How does a binder grip a surface where exposed hydrophobic side chains lie among charged ones, most of them positive? That is the problem at this site on a DUF4180 domain-containing protein from Alphaproteobacteria, where a nanobody must cover tyrosine, leucine and valine while accommodating the arginines and lysine around them.

Target sequence: MSTYTLPAAGPPIATEDDARDVVGDALGQGAELVVIPVERLSPDFFRLGTGLAGAVLQKFTNYRLRVAIVGDISAYAAKSAPLRDFVRESNRRGEVRFLASEAEL

Starting nanobody: QVQLQESGGGLVQAGGSLRLSCAASGYSVSLLIVGWYRQAPGKEREFVAAISVDDDTVYADSVKGRFTISRDNAKNTVYLQMNSLKPEDTAVYYCAAIRSSGDRKFYWGQGTQVTVSS

Structure prediction before any mutation:
Amino acid sequence: MSTYTLPAAGPPIATEDDARDVVGDALGQGAELVVIPVERLSPDFFRLGTGLAGAVLQKFTNYRLRVAIVGDISAYAAKSAPLRDFVRESNRRGEVRFLASEAEL
Amino acid sequence: QVQLQESGGGLVQAGGSLRLSCAASGYSVSLLIVGWYRQAPGKEREFVAAISVDDDTVYADSVKGRFTISRDNAKNTVYLQMNSLKPEDTAVYYCAAIRSSGDRKFYWGQGTQVTVSS
């Protein structure tokens, strides 16, 4: 499986256009899986009412890219039952996974 | 069996324009994710642009603002409009597709030559 891993350092993905740029980079490398460190996501991604998670993740699935979001999201999850439900269902389906570390890939 | 046939390549002066066509057969282009790739002699093939079934588009940085990808479902064809062409755009351009669901096999055309003279 070909994997494109974003570096932890860099600007946050905060808009659909930011996600589109990452998709272009992944397609350019022939990747099937994109690994996104939590640090590279805007905090608004984890506030489901903003719609950012849906908009960003749909860009990846539109091009048949799998996503692994890697890092500690416990502070966000503690404050949001909708986020906990979303993460559980996303992990169950397996196309987008929330993982504590890259070792879980 | 998805089959792709490119056309529209040729020789053009720098600053000029070309439109490439990728005609699909054996499958509806409305159910394909279609991309353009290019390969110059002695170089690795590189991504140019792609269009999803929902008409979302992505572009390589080197072509943003100059190239536009589009789809015409009635003609079962995807286009690449190339404006403000530069000598570094010289390459064989390949159309490639993957189904929007099901297998993840890439289907490739045979390529069309684009040559941009200075």

All structures and outcomes here are computed predictions, untested by experiment. Residues are numbered sequentially along each chain, without an antibody numbering scheme. Each variant is made from, and compared with, the best design so far, called the parent.

What does p.Ser101Leu do in the binder's CDR3? The variant scores about level with the parent. Serine and leucine both only graze target Arg64, so the larger hydrophobic side chain apparently finds little to bury. The starting design remains the parent.

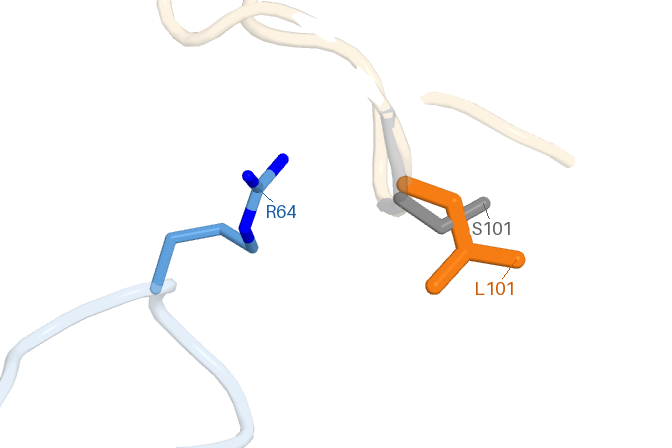
The change p.Ser101Leu beside target Arg64, with the old side chain in gray, the new one in orange and the target in blue. In every panel, a dashed line is a polar contact in that particular model; only those that persist from model to model count as bonds in the text.

How does p.Ile33Phe + p.Gly102Ala, spanning CDR1 and CDR3, fare? It scores far below the parent and is dropped. In the parent, Ile33 rests against target Tyr63 and Arg64, and Gly102 makes a backbone hydrogen bond to Arg64. The variant cannot be placed reliably on the target. Either enlarged residue might crowd the interface, but their effects cannot be separated.

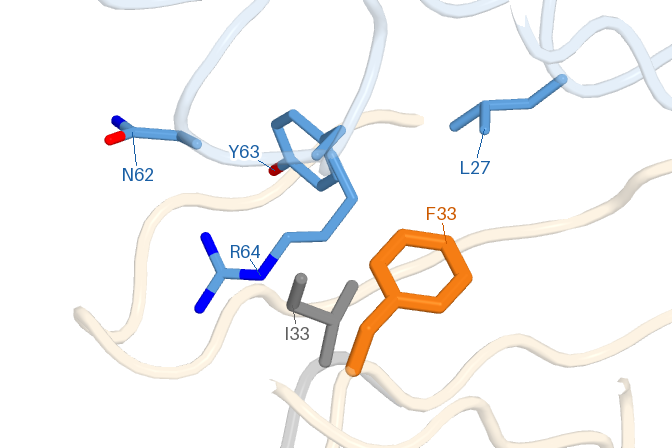
The change p.Ile33Phe with target Leu27, Asn62, Tyr63 and Arg64.

What follows from p.Ala50Gly in CDR2? The modelled interaction gets much weaker, so alanine stays. Its methyl group lies against target Tyr63, and without it no dependable bound arrangement emerges. Glycine may both leave a gap beside the ring and loosen the binder's backbone.

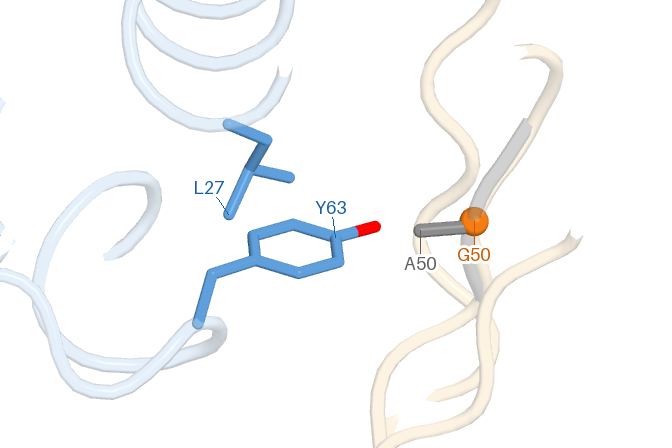
The p.Ala50Gly variant laid onto the parent's pose, with target Leu27 and Tyr63.

What happens with p.Ile33Glu in CDR1? This variant is expected to be a much weaker binder and is set aside. Isoleucine's packing against target Tyr63 and Arg64 gives way to a complex too uncertain to interpret. Although an acid could in principle pair with arginine, this position probably needs hydrophobic surface, and partly burying a carboxylate is costly.

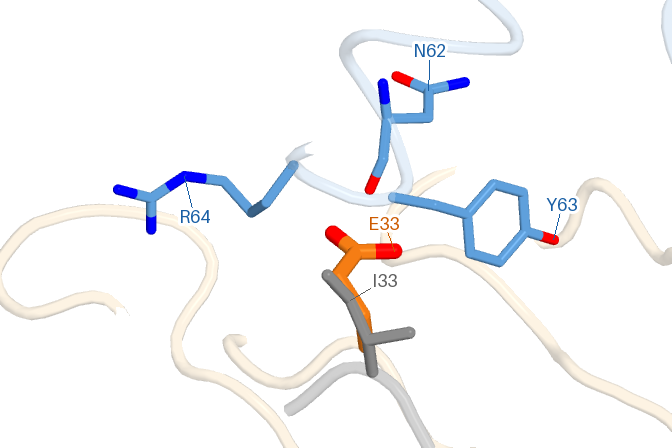
The change p.Ile33Glu with target Asn62, Tyr63 and Arg64.

Where does p.Ser52Ile in CDR2 leave the design? It scores below the parent and is not kept. Isoleucine touches target Asn62 and Tyr63, as serine does, but packing is lost between binder Phe47 and target Gly24 and between binder Asp56 and target Lys59. The branched side chain may nudge the binder out of its close fit.

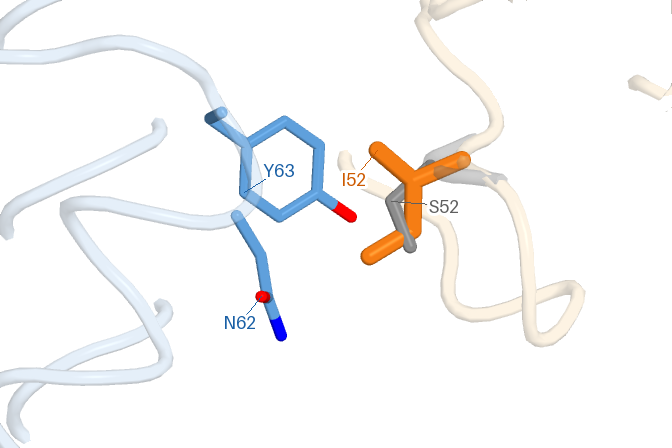
The change p.Ser52Ile with target Asn62 and Tyr63.

What is the effect of p.Asp56Asn in CDR2? The modelled interaction becomes far weaker, and aspartate is retained. In the parent it forms salt bridges with target Arg20 and Lys59, lies against Lys59 and Tyr63, and hydrogen-bonds to Tyr63. The variant has no trustworthy docked position. Because asparagine is nearly the same shape but neutral, the missing charge is the likely cause.

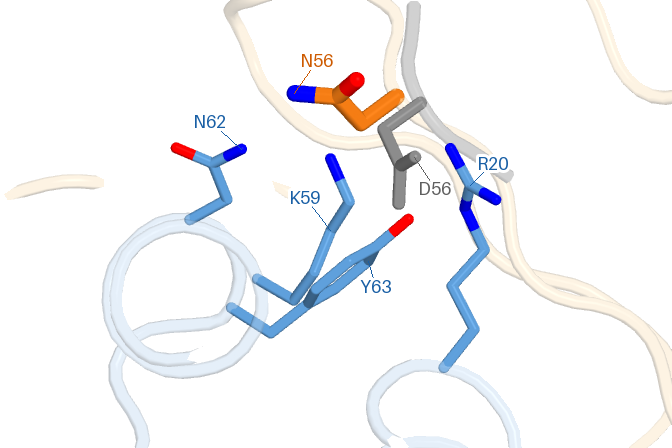
The change p.Asp56Asn with target Arg20, Lys59, Asn62 and Tyr63.

How does p.Ser52Ala in CDR2 compare? It scores above the parent and takes its place. Alanine keeps serine's contact with target Tyr63 but gives up the one with Asn62, which now hydrogen-bonds to binder Asp54. Taken with the isoleucine result, this suggests that a small nonpolar group fits beside the ring while leaving the neighboring loop room to settle.

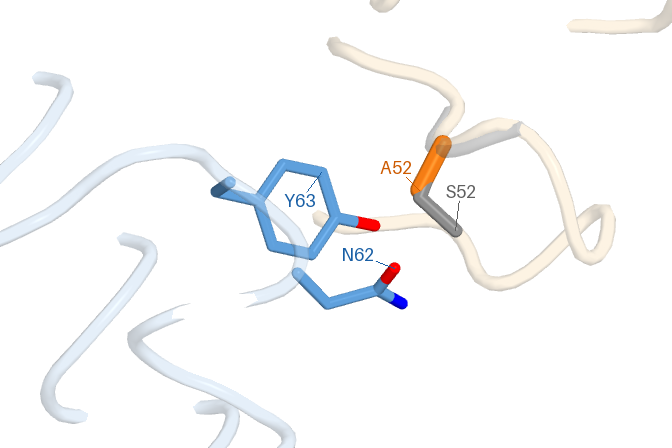
The change p.Ser52Ala with target Asn62 and Tyr63.

With Ala52 in place, what does p.Ala50Lys do in CDR2? The variant is expected to be a weaker binder and is discarded. Lysine preserves the contact with target Tyr63 and reaches Leu27, which binder Val58 now touches too, but the backbone hydrogen bond from binder Thr57 to target Arg20 disappears. The added packing may not repay the cost of putting a long, charged chain in a hydrophobic spot. With glycine also disfavored, a methyl group seems the best fit tried.

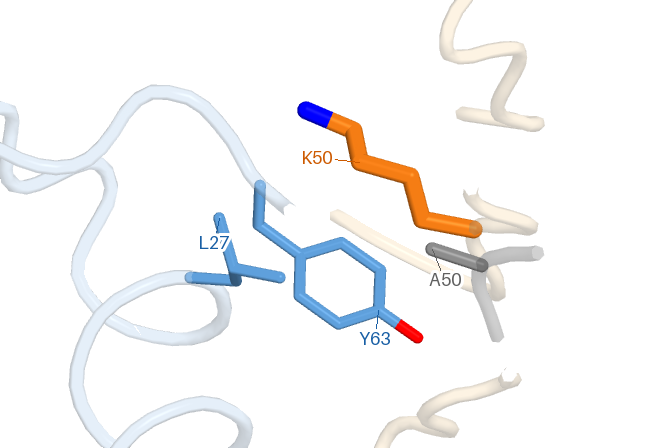
The change p.Ala50Lys with target Leu27 and Tyr63.

What comes of p.Arg99Gln + p.Arg104Glu in CDR3? The modelled interaction gets weaker, and both arginines stay. Binder residue 99 keeps its backbone hydrogen bond to target Arg64. Binder Arg104, despite the like charges, lies against target Arg64 and Arg66, hydrogen-bonds to the Arg64 backbone and pairs with Glu95. Glutamate trades all this for salt bridges to those two arginines. Binder Thr57 also loses its bond to target Tyr63, and binder Ile98 its packing against Arg64. The trade looks unfavorable, though this pair alone cannot assign the blame.

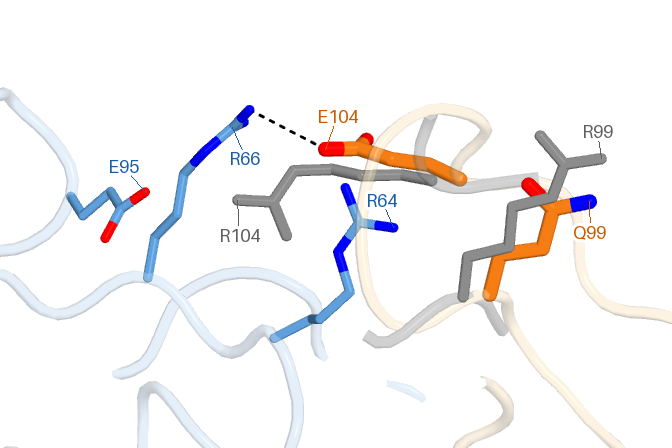
The changes p.Arg99Gln + p.Arg104Glu with target Arg64, Arg66 and Glu95.

How does the design respond to p.Asp54Ser + p.Asp56Glu in CDR2? It scores far below the parent, so neither change is kept. Serine lacks the hydrogen bond that binder Asp54 makes to target Asn62. Glu56 bonds to Asn62 instead and still pairs with target Lys59, but loses the Arg20 salt bridge and keeps only a backbone bond to Tyr63. Binder Thr57 loses its backbone bonds to target Arg20 and Tyr63, and binder Ile98 comes away from Arg64. The longer acid may displace the loop, although either change could be responsible.

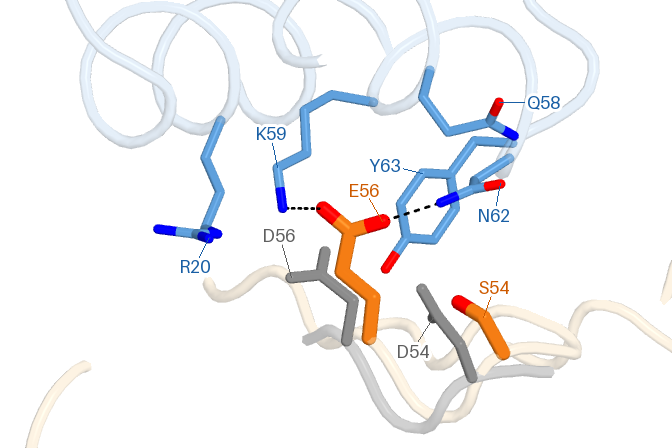
The changes p.Asp54Ser + p.Asp56Glu with target Arg20, Gln58, Lys59, Asn62 and Tyr63.

What about p.Ser100Pro in CDR3? A weaker binder is expected, and the parent stands. Neither residue does more than brush target Arg64, yet binder Arg104 loses its salt bridge to target Glu95, and binder Thr57 its backbone bond to target Arg20. Proline restricts the backbone and may reshape the loop enough to disturb contacts elsewhere.

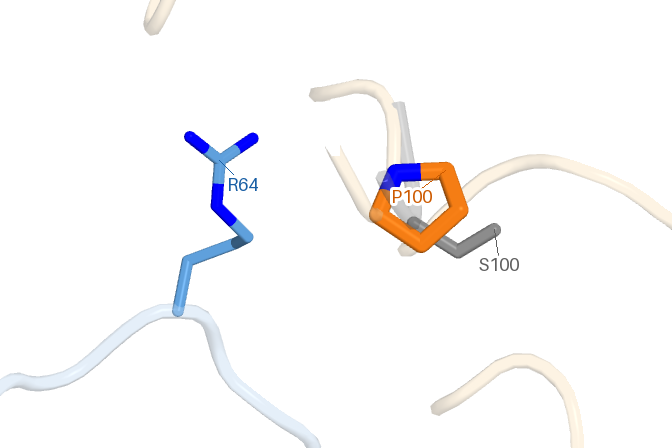
The change p.Ser100Pro with target Arg64.

What results from p.Thr57Gln + p.Ser100Asp, in CDR2 and CDR3? The modelled interaction gets stronger, and this variant becomes the parent. The contacts do not explain why. Gln57 keeps threonine's backbone bond to target Tyr63 but lacks the one to Arg20, while Asp100, like serine, only skims target Arg64. A negative charge near this basic patch could help at a distance, but the gain belongs to the pair.

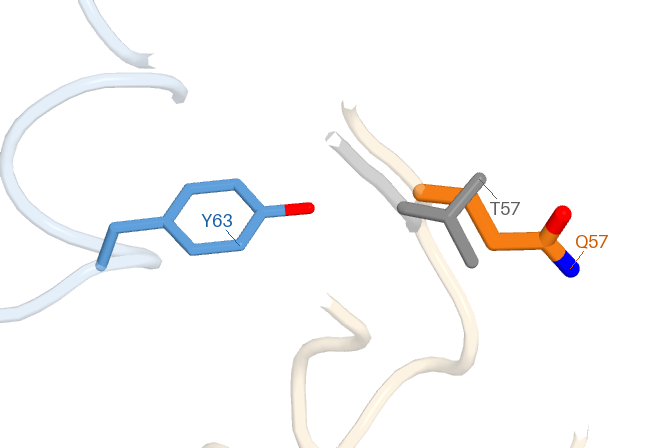
The change p.Thr57Gln with target Tyr63.

How does p.Asp54Asn + p.Asp100Ala, in the same two loops, fare? The variant falls far below the parent in score and is dropped. Asn54 no longer hydrogen-bonds to target Asn62, although binder Ala52 now touches that residue, and position 100 remains at the fringe of target Arg64. Removing two acids plausibly reduces attraction to the positive surface, with the share of each unknown.

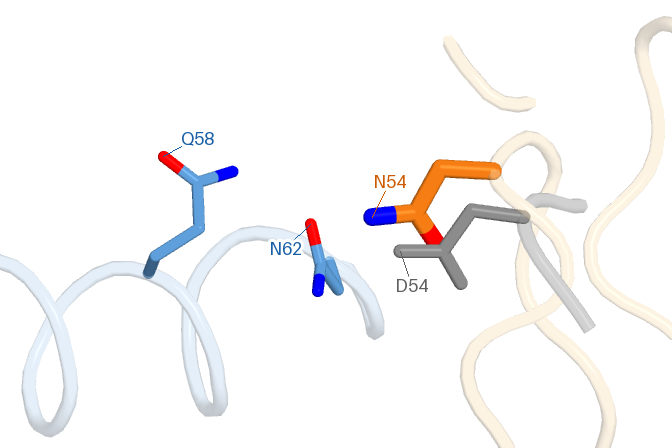
The change p.Asp54Asn with target Gln58 and Asn62.

What does p.Asp100Thr do on its own in CDR3? The modelled interaction gets much weaker, so Asp100 stays. Both side chains hardly meet target Arg64, and direct contacts offer no explanation. This single change does show that aspartate matters in this parent, perhaps through longer-range electrostatics or through the shape it gives the loop.

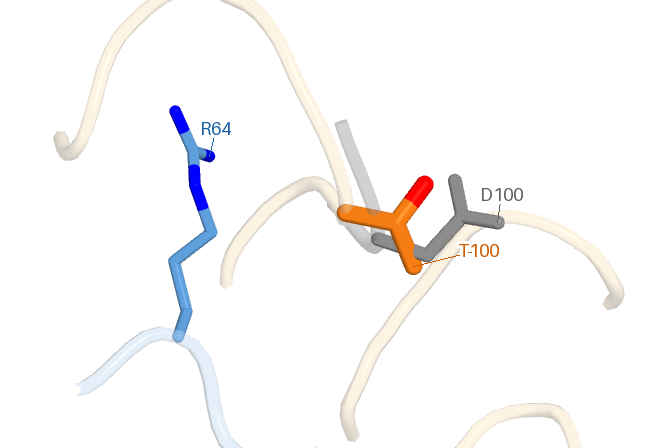
The change p.Asp100Thr with target Arg64.

And what does p.Arg104Glu do on its own in CDR3? The variant is expected to be a far weaker binder and is not carried forward. Glutamate again forms salt bridges with target Arg64 and Arg66, and binder Ala52 gains contact with target Asn62. Gone are arginine's packing against both target arginines, its bond to the Arg64 backbone and its salt bridge with Glu95. Its reach and flat guanidinium group seem to be worth more here than simple charge matching.

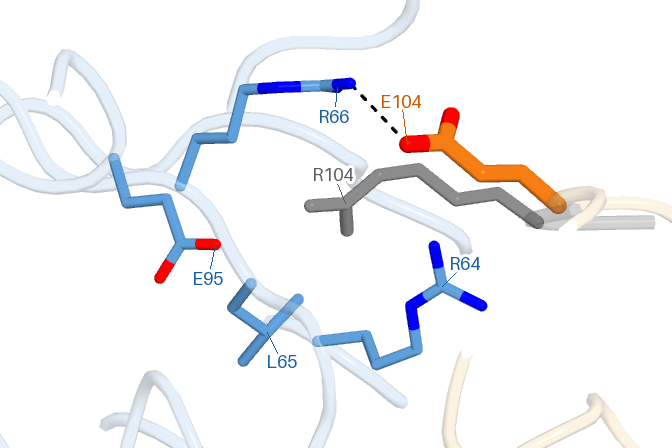
The change p.Arg104Glu with target Arg64, Leu65, Arg66 and Glu95.

Where does p.Ile33Leu in CDR1 land? It scores below the parent, which keeps isoleucine. Leucine lies against the same target residues, Tyr63 and Arg64. Elsewhere binder Ala52 meets target Asn62, binder Phe47 leaves target Gly24, and binder Asp61 is no longer close to the like-charged target Asp21. These scattered shifts suggest that a different branch point alters how the whole binder sits.

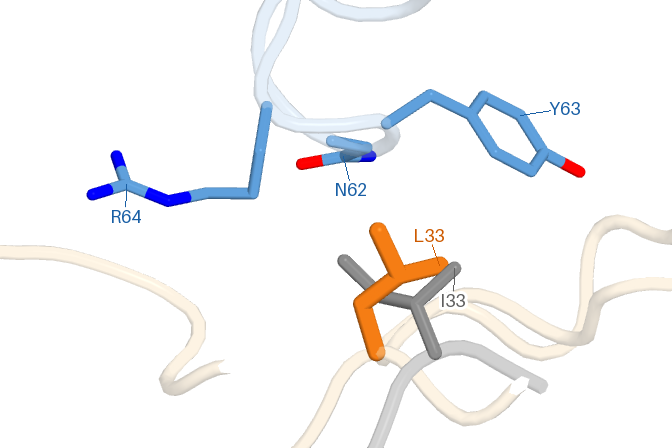
The change p.Ile33Leu with target Asn62, Tyr63 and Arg64.

What is the effect of p.Phe106Arg in CDR3? This variant is expected to be a stronger binder and becomes the parent. Phenylalanine has no consistent contact with the target, whereas arginine hydrogen-bonds to the backbone of target Leu27. A long hydrogen-bond donor can reach an exposed carbonyl, which probably gives the binder an extra anchor.

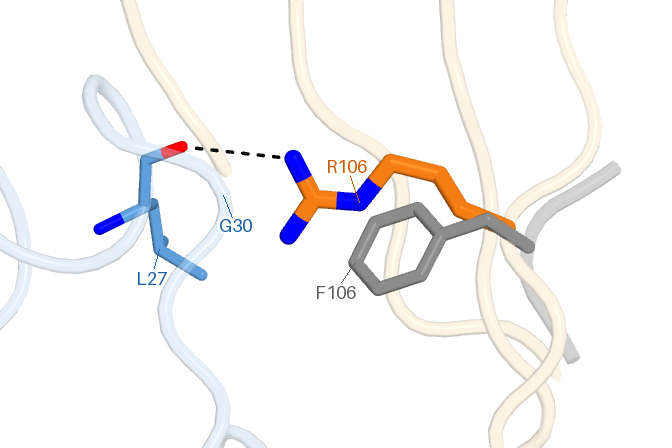
The change p.Phe106Arg with target Leu27 and Gly30.

What follows from p.Gly102Thr + p.Asp103Ser in CDR3? The variant scores far below the parent and is set aside. Gly102 makes a backbone bond to target Arg64 and Asp103 lightly touches it, but neither replacement holds a stable contact, and binder Arg104 stops packing against Arg64. Glycine may permit a turn that larger residues resist, consistent with the earlier variant containing Ala102. Neither variant isolates that position, however, and losing the acid could also matter.

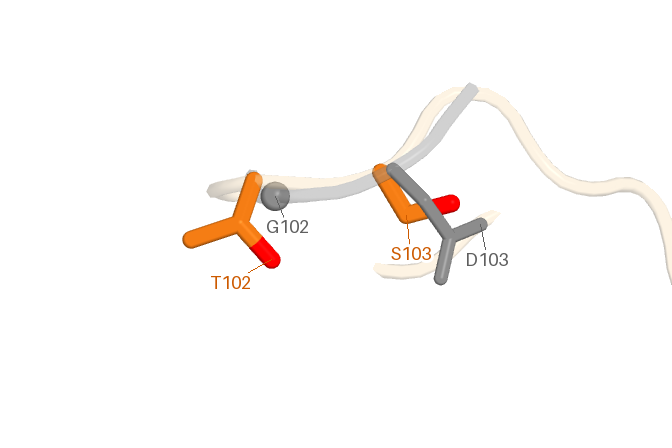
The changes p.Gly102Thr + p.Asp103Ser, with no target residue near enough to be drawn.

The best design overall carries p.Ser52Ala + p.Thr57Gln + p.Ser100Asp + p.Phe106Arg. It scores far above the starting nanobody, and its interface is predicted with confidence.

Final sequence: QVQLQESGGGLVQAGGSLRLSCAASGYSVSLLIVGWYRQAPGKEREFVAAIAVDDDQVYADSVKGRFTISRDNAKNTVYLQMNSLKPEDTAVYYCAAIRDSGDRKRYWGQGTQVTVSS

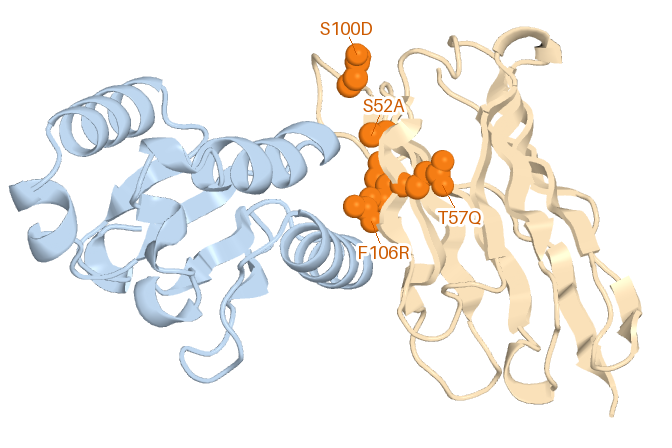
The whole final complex, with the target in pale blue, the binder in pale orange and the side chains that differ from the start as orange spheres.

The predictions favor a binder that surrounds target Tyr63 with closely fitted nonpolar side chains: isoleucine at 33 and alanine at 50 and 52, alongside Val58. Binder Phe47 covers target Gly24 and Leu27, and binder Lys64 pairs with target Asp21, though positions 47, 58 and 64 are untested. Around this core, the favored binder has aspartate at 56 for target Arg20 and Lys59, aspartate at 100 despite its scant direct contact, and probably aspartate at 54 for target Asn62. Its CDR3 holds target Arg64 through backbone bonds from positions 99 and 102, with arginine at 104 reaching target Glu95 and arginine at 106 reaching the backbone of target Leu27.

The predictions disfavor bulk at binder positions 50 and 52, glycine at 50, charge or different branching at 33, proline at 100, and neutral replacements for the acids at 56 and 100. Gly102 is best left alone on the available evidence. Although the site is rich in positive charge, an acid at 104 is also disfavored, since its new salt bridges appear not to repay the packing and hydrogen bonding they replace.